# Side-chain swaps in a minibinder for a GNAT family N-acetyltransferase

The target is a GNAT family N-acetyltransferase: MSQRGFEVRRTTEDDWAEVRALRLEMLTDTPLAYLETLEHAHRRSEAEWRAWAREGSSASSITVAAIADDGRWVGTMLSKVPVGSPGAFLYGVYVAPSHRGRAAGVTDALLDEIEAWAAGRGDTLSLEVHEHNARAIAAYRARGFTETGTTRPYPLDRTTRELEMRKHLTSPAR

The starting minibinder: GKIVLGLFEAISAGKSEEEHKKLIKEIKKEVKKLSRKDLRAALRAVQRILLGVDATPKGKDVKLLKAAIKVLMKQLS

Folding the sequences together gives this model.
Amino acid sequence: MSQRGFEVRRTTEDDWAEVRALRLEMLTDTPLAYLETLEHAHRRSEAEWRAWAREGSSASSITVAAIADDGRWVGTMLSKVPVGSPGAFLYGVYVAPSHRGRAAGVTDALLDEIEAWAAGRGDTLSLEVHEHNARAIAAYRARGFTETGTTRPYPLDRTTRELEMRKHLTSPAR
Amino acid sequence: GKIVLGLFEAISAGKSEEEHKKLIKEIKKEVKKLSRKDLRAALRAVQRILLGVDATPKGKDVKLLKAAIKVLMKQLS
């Protein structure tokens, strides 16, 4: 169907089961990386998953998913503008191992959608990335993110730190 | 930090609303000990946890996190 082998779109309420499946996958693959336990996620009701999926297309937040031609959800990212922030932050970044790497293009496609959304909400897009996640740091640099120089203890393991990175956004001329 | 870990543990363990009220009282004391840099870091971390649970605005876990955010923002003001 798509030339690149996947499509990217915002989540809607009817996507709740796929949103749940992918969230459980990411929490299984990298426990605690997203500040939610697998046990907490399992306690969410269908109504809560529907609300979560619905938020992906709201005015106040975006969640995008990369969906392979066979229907498998292979990546996701979300963004909001935190209280007190002049710009949006990137959260919930996950790409299935089968679709990692520059040749697959999933990370780039997801970021394109997030950055377009964020440009309407401020001049910057920021994120926090674990200091030991060299792959993610390199990918963000290739996309024009730079380290701000601010680091913070990782909330769940104070012996390690997270790096703040930021990209200055420009509104599309077109 | 100590505030963020306490909130995360309370939500993960499914603690009661009464336990949440006690935690908020502790947080009110702890924020007075923090630098502005540490307060901002805690605020960002609590907002990240809120992203994970903000599916029902009236749920006890959402109420806890919003109360913690209010306390942190008041200290920063």

Every structure and every verdict on binding here comes from a computed prediction of the interface, not from a measurement.

## L51G/D61Y

Set against the parent (the best design so far, here the starting one), L51G/D61Y is predicted to bind less well. Binder L51, on helix 3, rests against target L78, K80 and Y91, while binder D61 only grazes target H40. The mutant has no reliable modelled position on the target. Losing leucine's nonpolar bulk is a likely cause, though the swaps aren't separated.

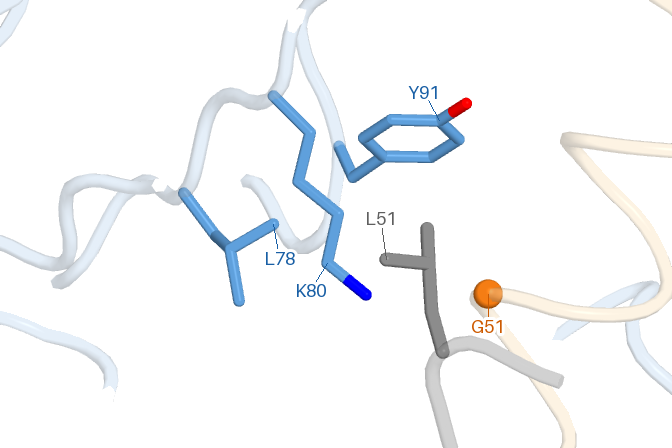
L51G, with the old side chain in gray, the new residue in orange and target L78, K80 and Y91 in blue. Each close-up shows one of several predicted models, with close polar atoms joined by dashes; the text counts only contacts that most of the models share.

## F8K

Here's the deal with F8K: it is expected to bind worse than the parent. Binder F8 reaches from helix 1 to target L35 and L156. With lysine there, no dependable complex emerges, plausibly because two greasy leucines offer a charge nothing in return for shedding water.

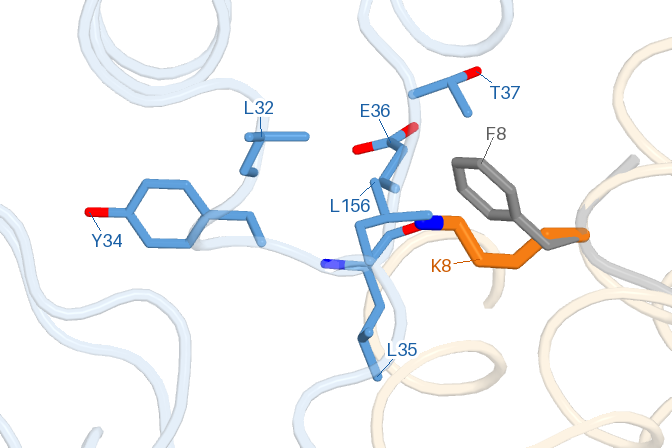
F8K near target L35, E36, T37 and L156.

## R48M/L51D

I'd call R48M/L51D a loser for predicted binding. Binder R48, on helix 3, lies against target L35 and Y91 and forms salt bridges with E128 and E162. Methionine cannot make those bridges, and aspartate puts a charge in binder L51's largely nonpolar seat. Either could explain why the mutant can't be placed with confidence.

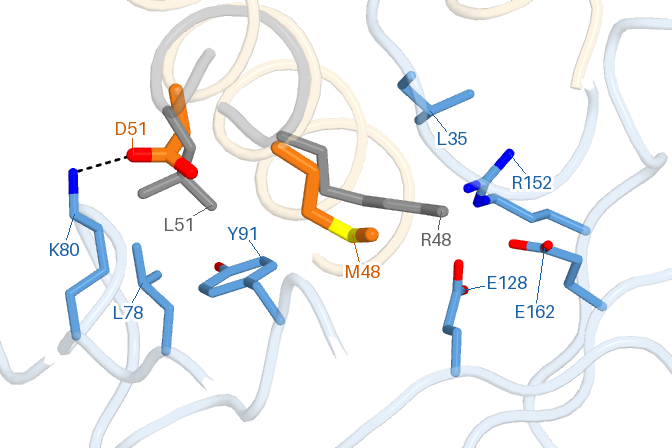
R48M/L51D among target L35, L78, K80, Y91, E128 and E162.

## F8S

The binder bearing F8S is predicted to stick less well than the parent, and its docking is uncertain. Serine is uncharged but small and polar, so it probably cannot cover target L35 and L156 as the phenyl ring does.

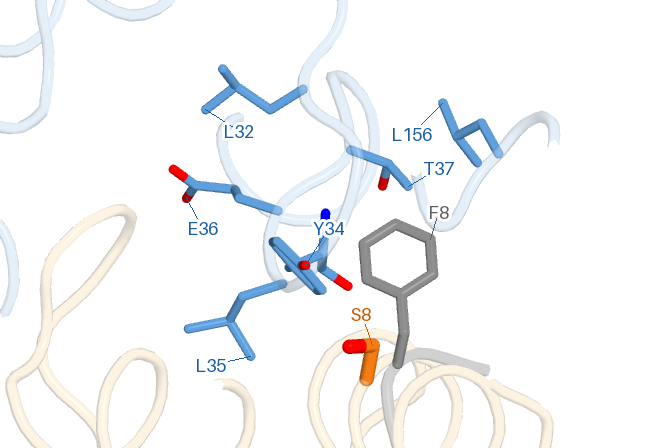
F8S beside target L35, E36, T37 and L156.

## L5Y/A55L

L5Y/A55L makes a weaker predicted hit than the parent. Neither binder L5, on helix 1, nor A55, in the loop after helix 3, has a steady target contact, yet the mutant finds no convincing fit. The contacts don't explain this one.

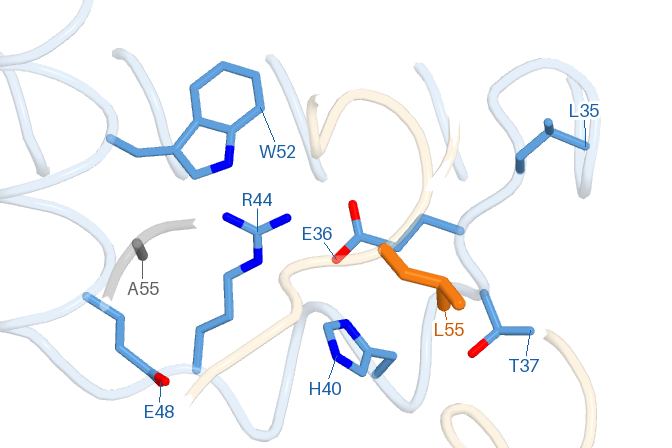
A55L, laid onto the parent's pose, near target H40, R44, E48 and W52.

## G1Y/V53K

Predicted binding after G1Y/V53K: about the same, so the parent stays. Binder position 1 skims target R158 either way. At the end of helix 3, binder K53 keeps valine's contact with target H40 but brings a positive charge near target R44, while binder A55 picks up target A51. These small effects may cancel.

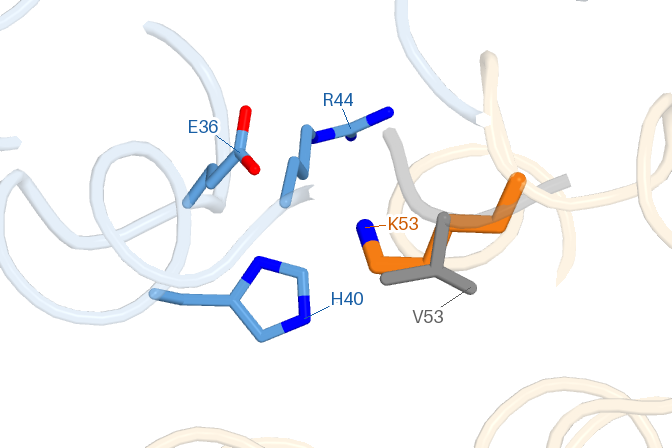
V53K with target E36, H40 and R44.

## F8H/V53T

When F8H/V53T is compared with the parent, its computed binding is inferior. Both swaps add polarity, at binder F8's contact with target L35 and L156 and at binder V53's with target H40. No trustworthy complex results, and either swap could be responsible.

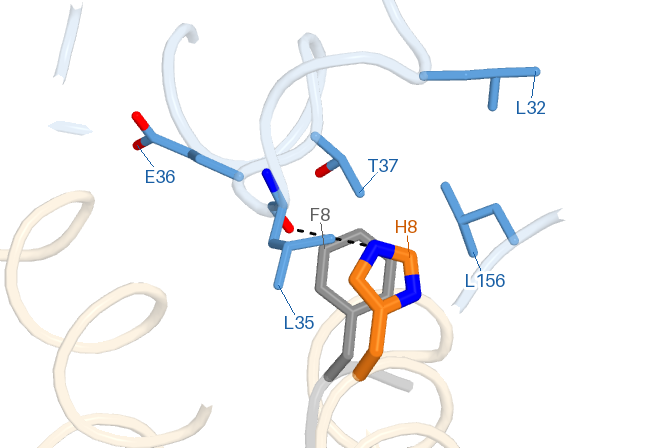
F8H near target L32, L35, E36, T37 and L156.

## F8L/A55R

The story with F8L/A55R is worse predicted binding. Leucine keeps binder position 8 nonpolar but offers target L35 and L156 less surface, and arginine adds bulk and charge at a loop position with no steady partner. The mutant's placement is unresolved. The ring may matter, but this pair can't establish that.

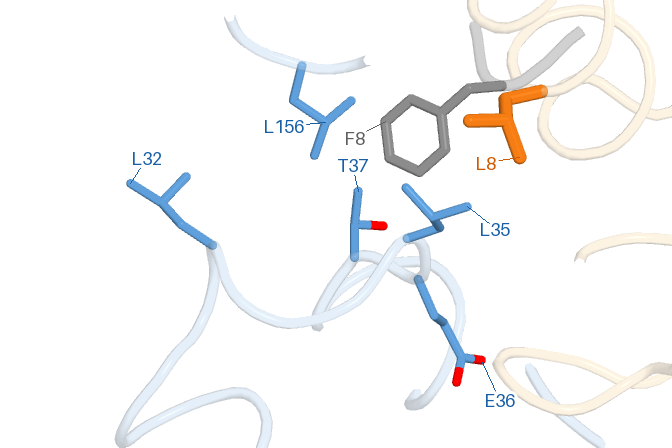
F8L facing target L35, E36, T37 and L156.

## G52Q

I'd call G52Q a big winner for predicted binding, and it becomes the parent. Glycine at this helix 3 position offers only a backbone hydrogen bond to target R44. Glutamine keeps it, nestles against target Y34 and L35, and hydrogen bonds to target R23 and the Y34 backbone. Its amide, both donor and acceptor, seems to reach polar partners that glycine leaves unused.

The binder also shifts, bringing its V4, L5 and S12 against target P155, L156 and T37, respectively. Some contacts go, including the salt bridge from binder R44 to target E164.

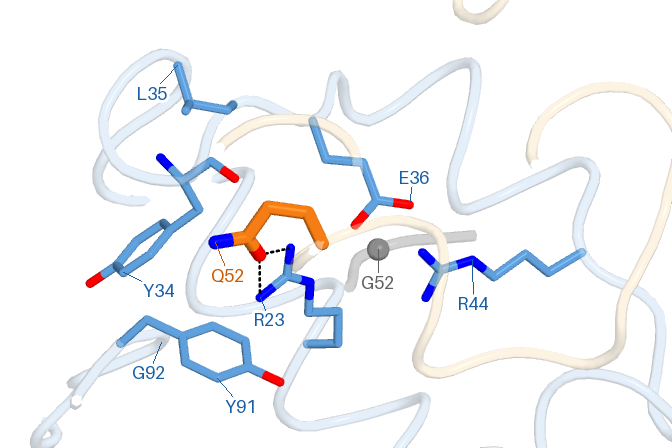
G52Q among target R23, Y34, L35 and R44.

## F8H/A41Y

With F8H/A41Y, the binder is modelled to stick far worse than its new parent. Binder F8 now lies against target L35, E36, T37 and L156. Histidine retains only L156 from that packing, though it hydrogen bonds to the L35 backbone. On helix 3, binder A41 sits against target P153, whereas tyrosine merely brushes target R152.

The binder moves, losing its V4 and L5 contacts and the salt bridge from its D38 to target R158. Poorer packing at position 8 or crowding at 41 could be the cause.

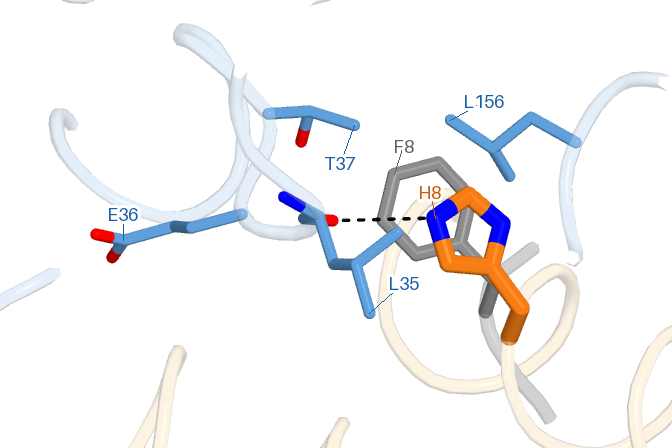
F8H with target L35, E36, T37 and L156.

## T56D/G59S

T56D/G59S is a stronger predicted hit than the parent, and both loop swaps carry forward. The local contacts don't explain why: binder T56 touches target R44 and E48, whereas D56 sits near E48's like charge and binder S59 scarcely reaches E48. The benefit may be indirect, as binder I11 and A55 gain contact with target H40 and A51, although binder Q52 loses its bond to the target Y34 backbone.

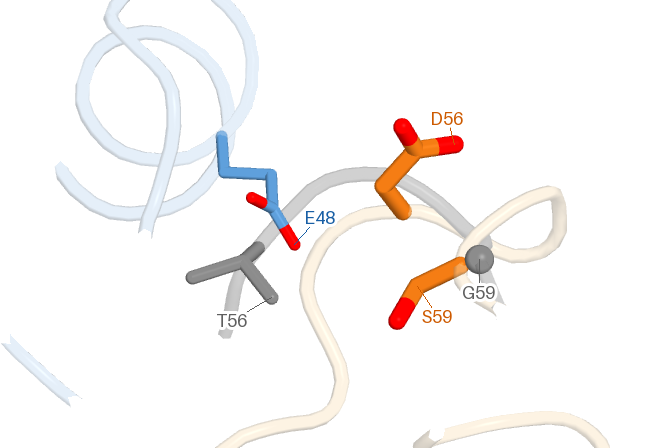
T56D/G59S near target E48, with the old binder laid onto the new pose.

## R44M/D54G

Computed binding after R44M/D54G: improved, making this the parent. Binder R44, on helix 3, has a salt bridge to target E128 but presses against the positive target R152. Methionine instead settles on target P82 and F89, and binder Q47 regains a hydrogen bond to the target V83 backbone. Binder position 54 makes only glancing contact before and after. Trading repulsion for nonpolar packing is a plausible reason, but glycine's flexibility may also contribute.

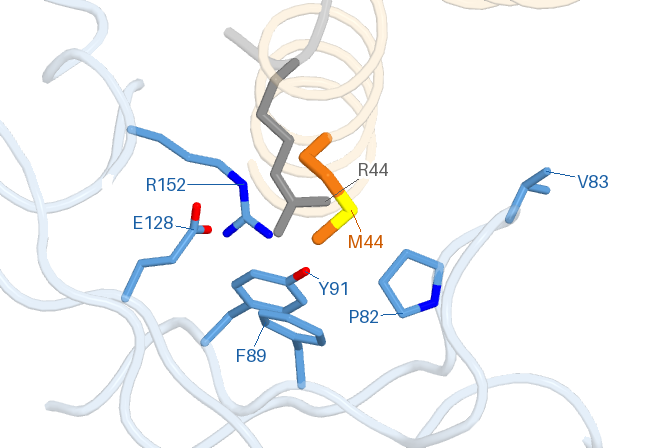
Binder swap R44M among target P82, F89, E128 and R152.

## A13I

Set against the parent, A13I is about equal in predicted binding and isn't kept. Both alanine and isoleucine at this helix 1 position just skim target R43, so the added bulk apparently has little to grip.

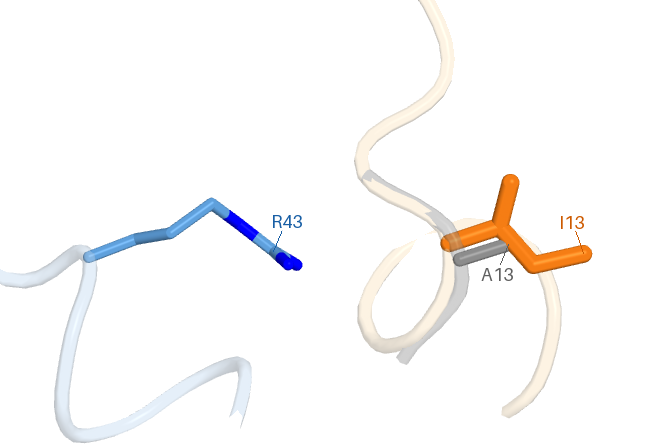
A13I beside target R43.

## Q52Y/G54Q

Here's how Q52Y/G54Q fares: it is predicted to bind worse. Tyrosine contacts target R23, Y34 and W52 and bonds to the G92 backbone, but lacks glutamine's hydrogen bonds to R23. Binder Q54 gains a bond to target K80, while binder L51 and V53 lose backbone bonds to target W52 and R44. The new contacts seem not to repay that disrupted network, whichever swap disturbs it.

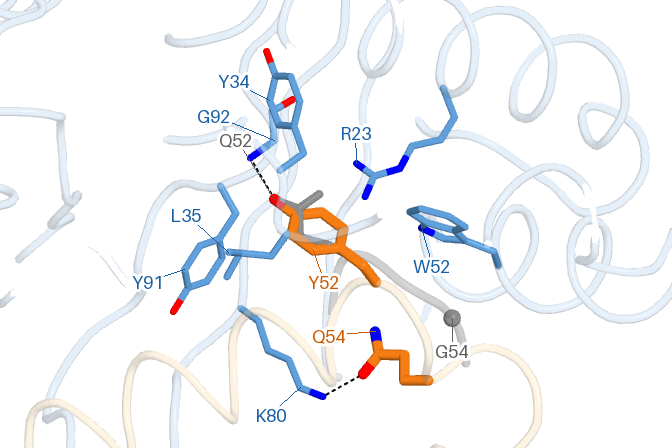
Q52Y/G54Q among target R23, Y34, W52, K80 and G92.

## V53D

I'd call V53D a heavy loser for predicted binding. Binder V53 fits against target E36 and H40 and makes a backbone bond to target R44. Aspartate holds no steady contact, and binder neighbours L51, Q52 and A55 lose interactions too. Lysine was tolerated here in an earlier parent, so the trouble may be a short, negative side chain near target E36, more than charge in general.

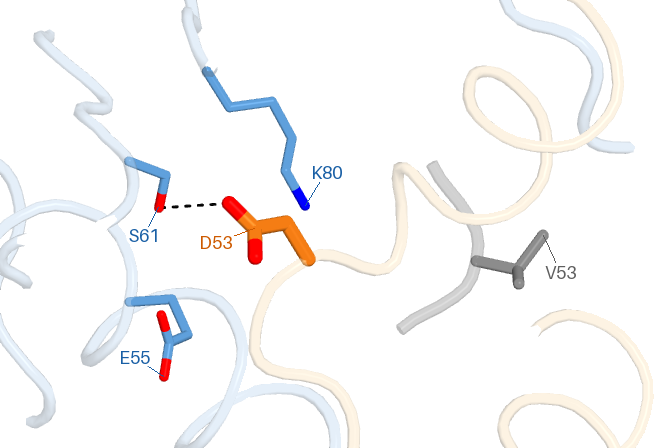
V53D with target E55, S61 and K80, the old binder laid onto the new pose.

## L43I/R48T

The binder bearing L43I/R48T is expected to stick far worse than the parent. Threonine still touches target L35 but gives up Y91 and the salt bridges to E128 and E162, and binder M44 comes away from target P82 and F89. Binder position 43 loses only a faint touch on target V83, so the missing arginine is the likelier cause.

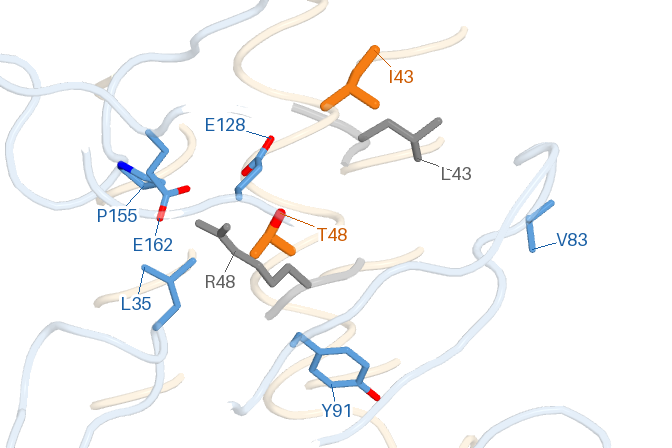
L43I/R48T with target L35, V83, Y91, E128 and E162.

## G14Q/Q47L

G14Q/Q47L gives a much weaker predicted hit than the parent. Binder Q14, in a loop, gains contact with target R43. On helix 3, however, binder Q47 hugs target P82 and V83 and bonds to the V83 backbone, while leucine hardly reaches either. Losing the amide probably matters most, though neither swap is tested alone.

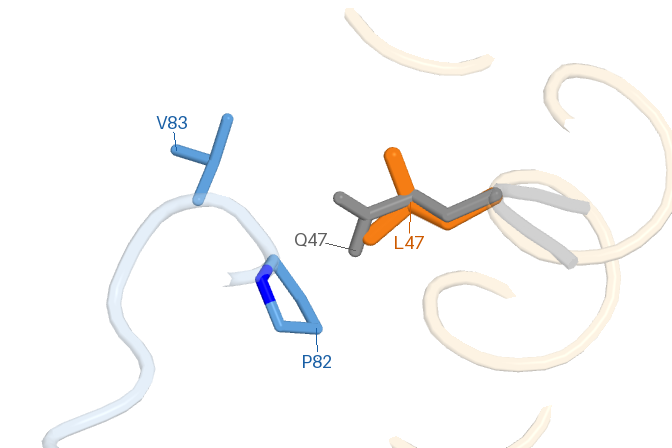
Q47L beside target P82 and V83.

## L51W/S59R

Modelled binding after L51W/S59R: reduced. Tryptophan keeps target K80 and Y91 and adds P82 and F89, but loses L78 and the backbone bond to W52. Binder R59 forms a salt bridge with target E48 and a hydrogen bond with H40, while approaching the positive target R44. Binder R48 also loses target Y91. The larger side chains may unsettle the existing fit.

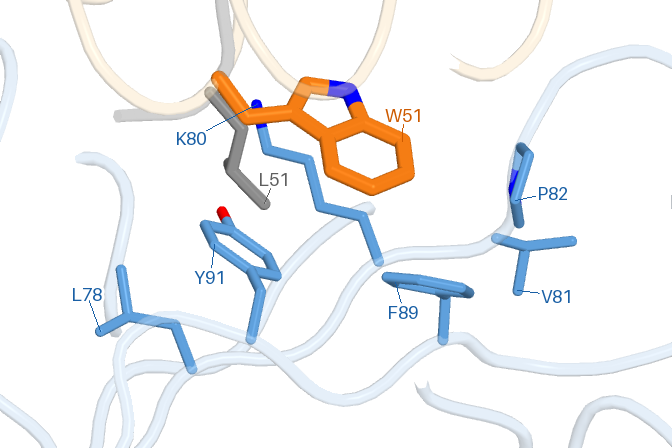
L51W among target L78, K80, P82, F89 and Y91.

## The design with R44M/G52Q/D54G/T56D/G59S

The best design overall combines G52Q, T56D/G59S and R44M/D54G. It is predicted to bind far better than the start, with a confidently modelled interface.

Its sequence: GKIVLGLFEAISAGKSEEEHKKLIKEIKKEVKKLSRKDLRAALMAVQRILLQVGADPKSKDVKLLKAAIKVLMKQLS

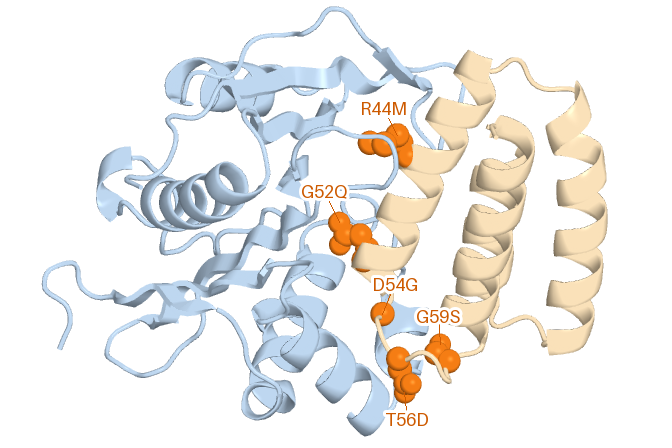
The whole final complex, with the target in pale blue, the binder in pale orange and side chains that differ from the start as orange spheres.

## What this target wants

The predictions favor an interface carried by binder helix 3 and supported by helix 1. Single swaps give the clearest evidence: phenylalanine at binder position 8 to cover target L35 and L156, glutamine at 52 to hydrogen bond with target R23, and valine rather than aspartate at 53 beside target E36 and H40.

Paired swaps suggest the rest. The favored binder has an amide at 47 for the target V83 backbone, arginine at 48 for target E128 and E162, and a medium-sized hydrophobe at 51 for target L78, K80 and Y91. Nonpolar M44 together with G54 also helps the binder's predicted fit, as does the loop pair D56 and S59.

The things to avoid are polar or charged residues at binder position 8 and an acid at 53, and probably also shortening R48, removing the Q47 amide, or shrinking, charging or enlarging L51. Mutants with bulky aromatics at 41, 51 or 52 all fall behind, so the predictions favor side chains that add contacts while leaving the central packing and hydrogen bonds in place.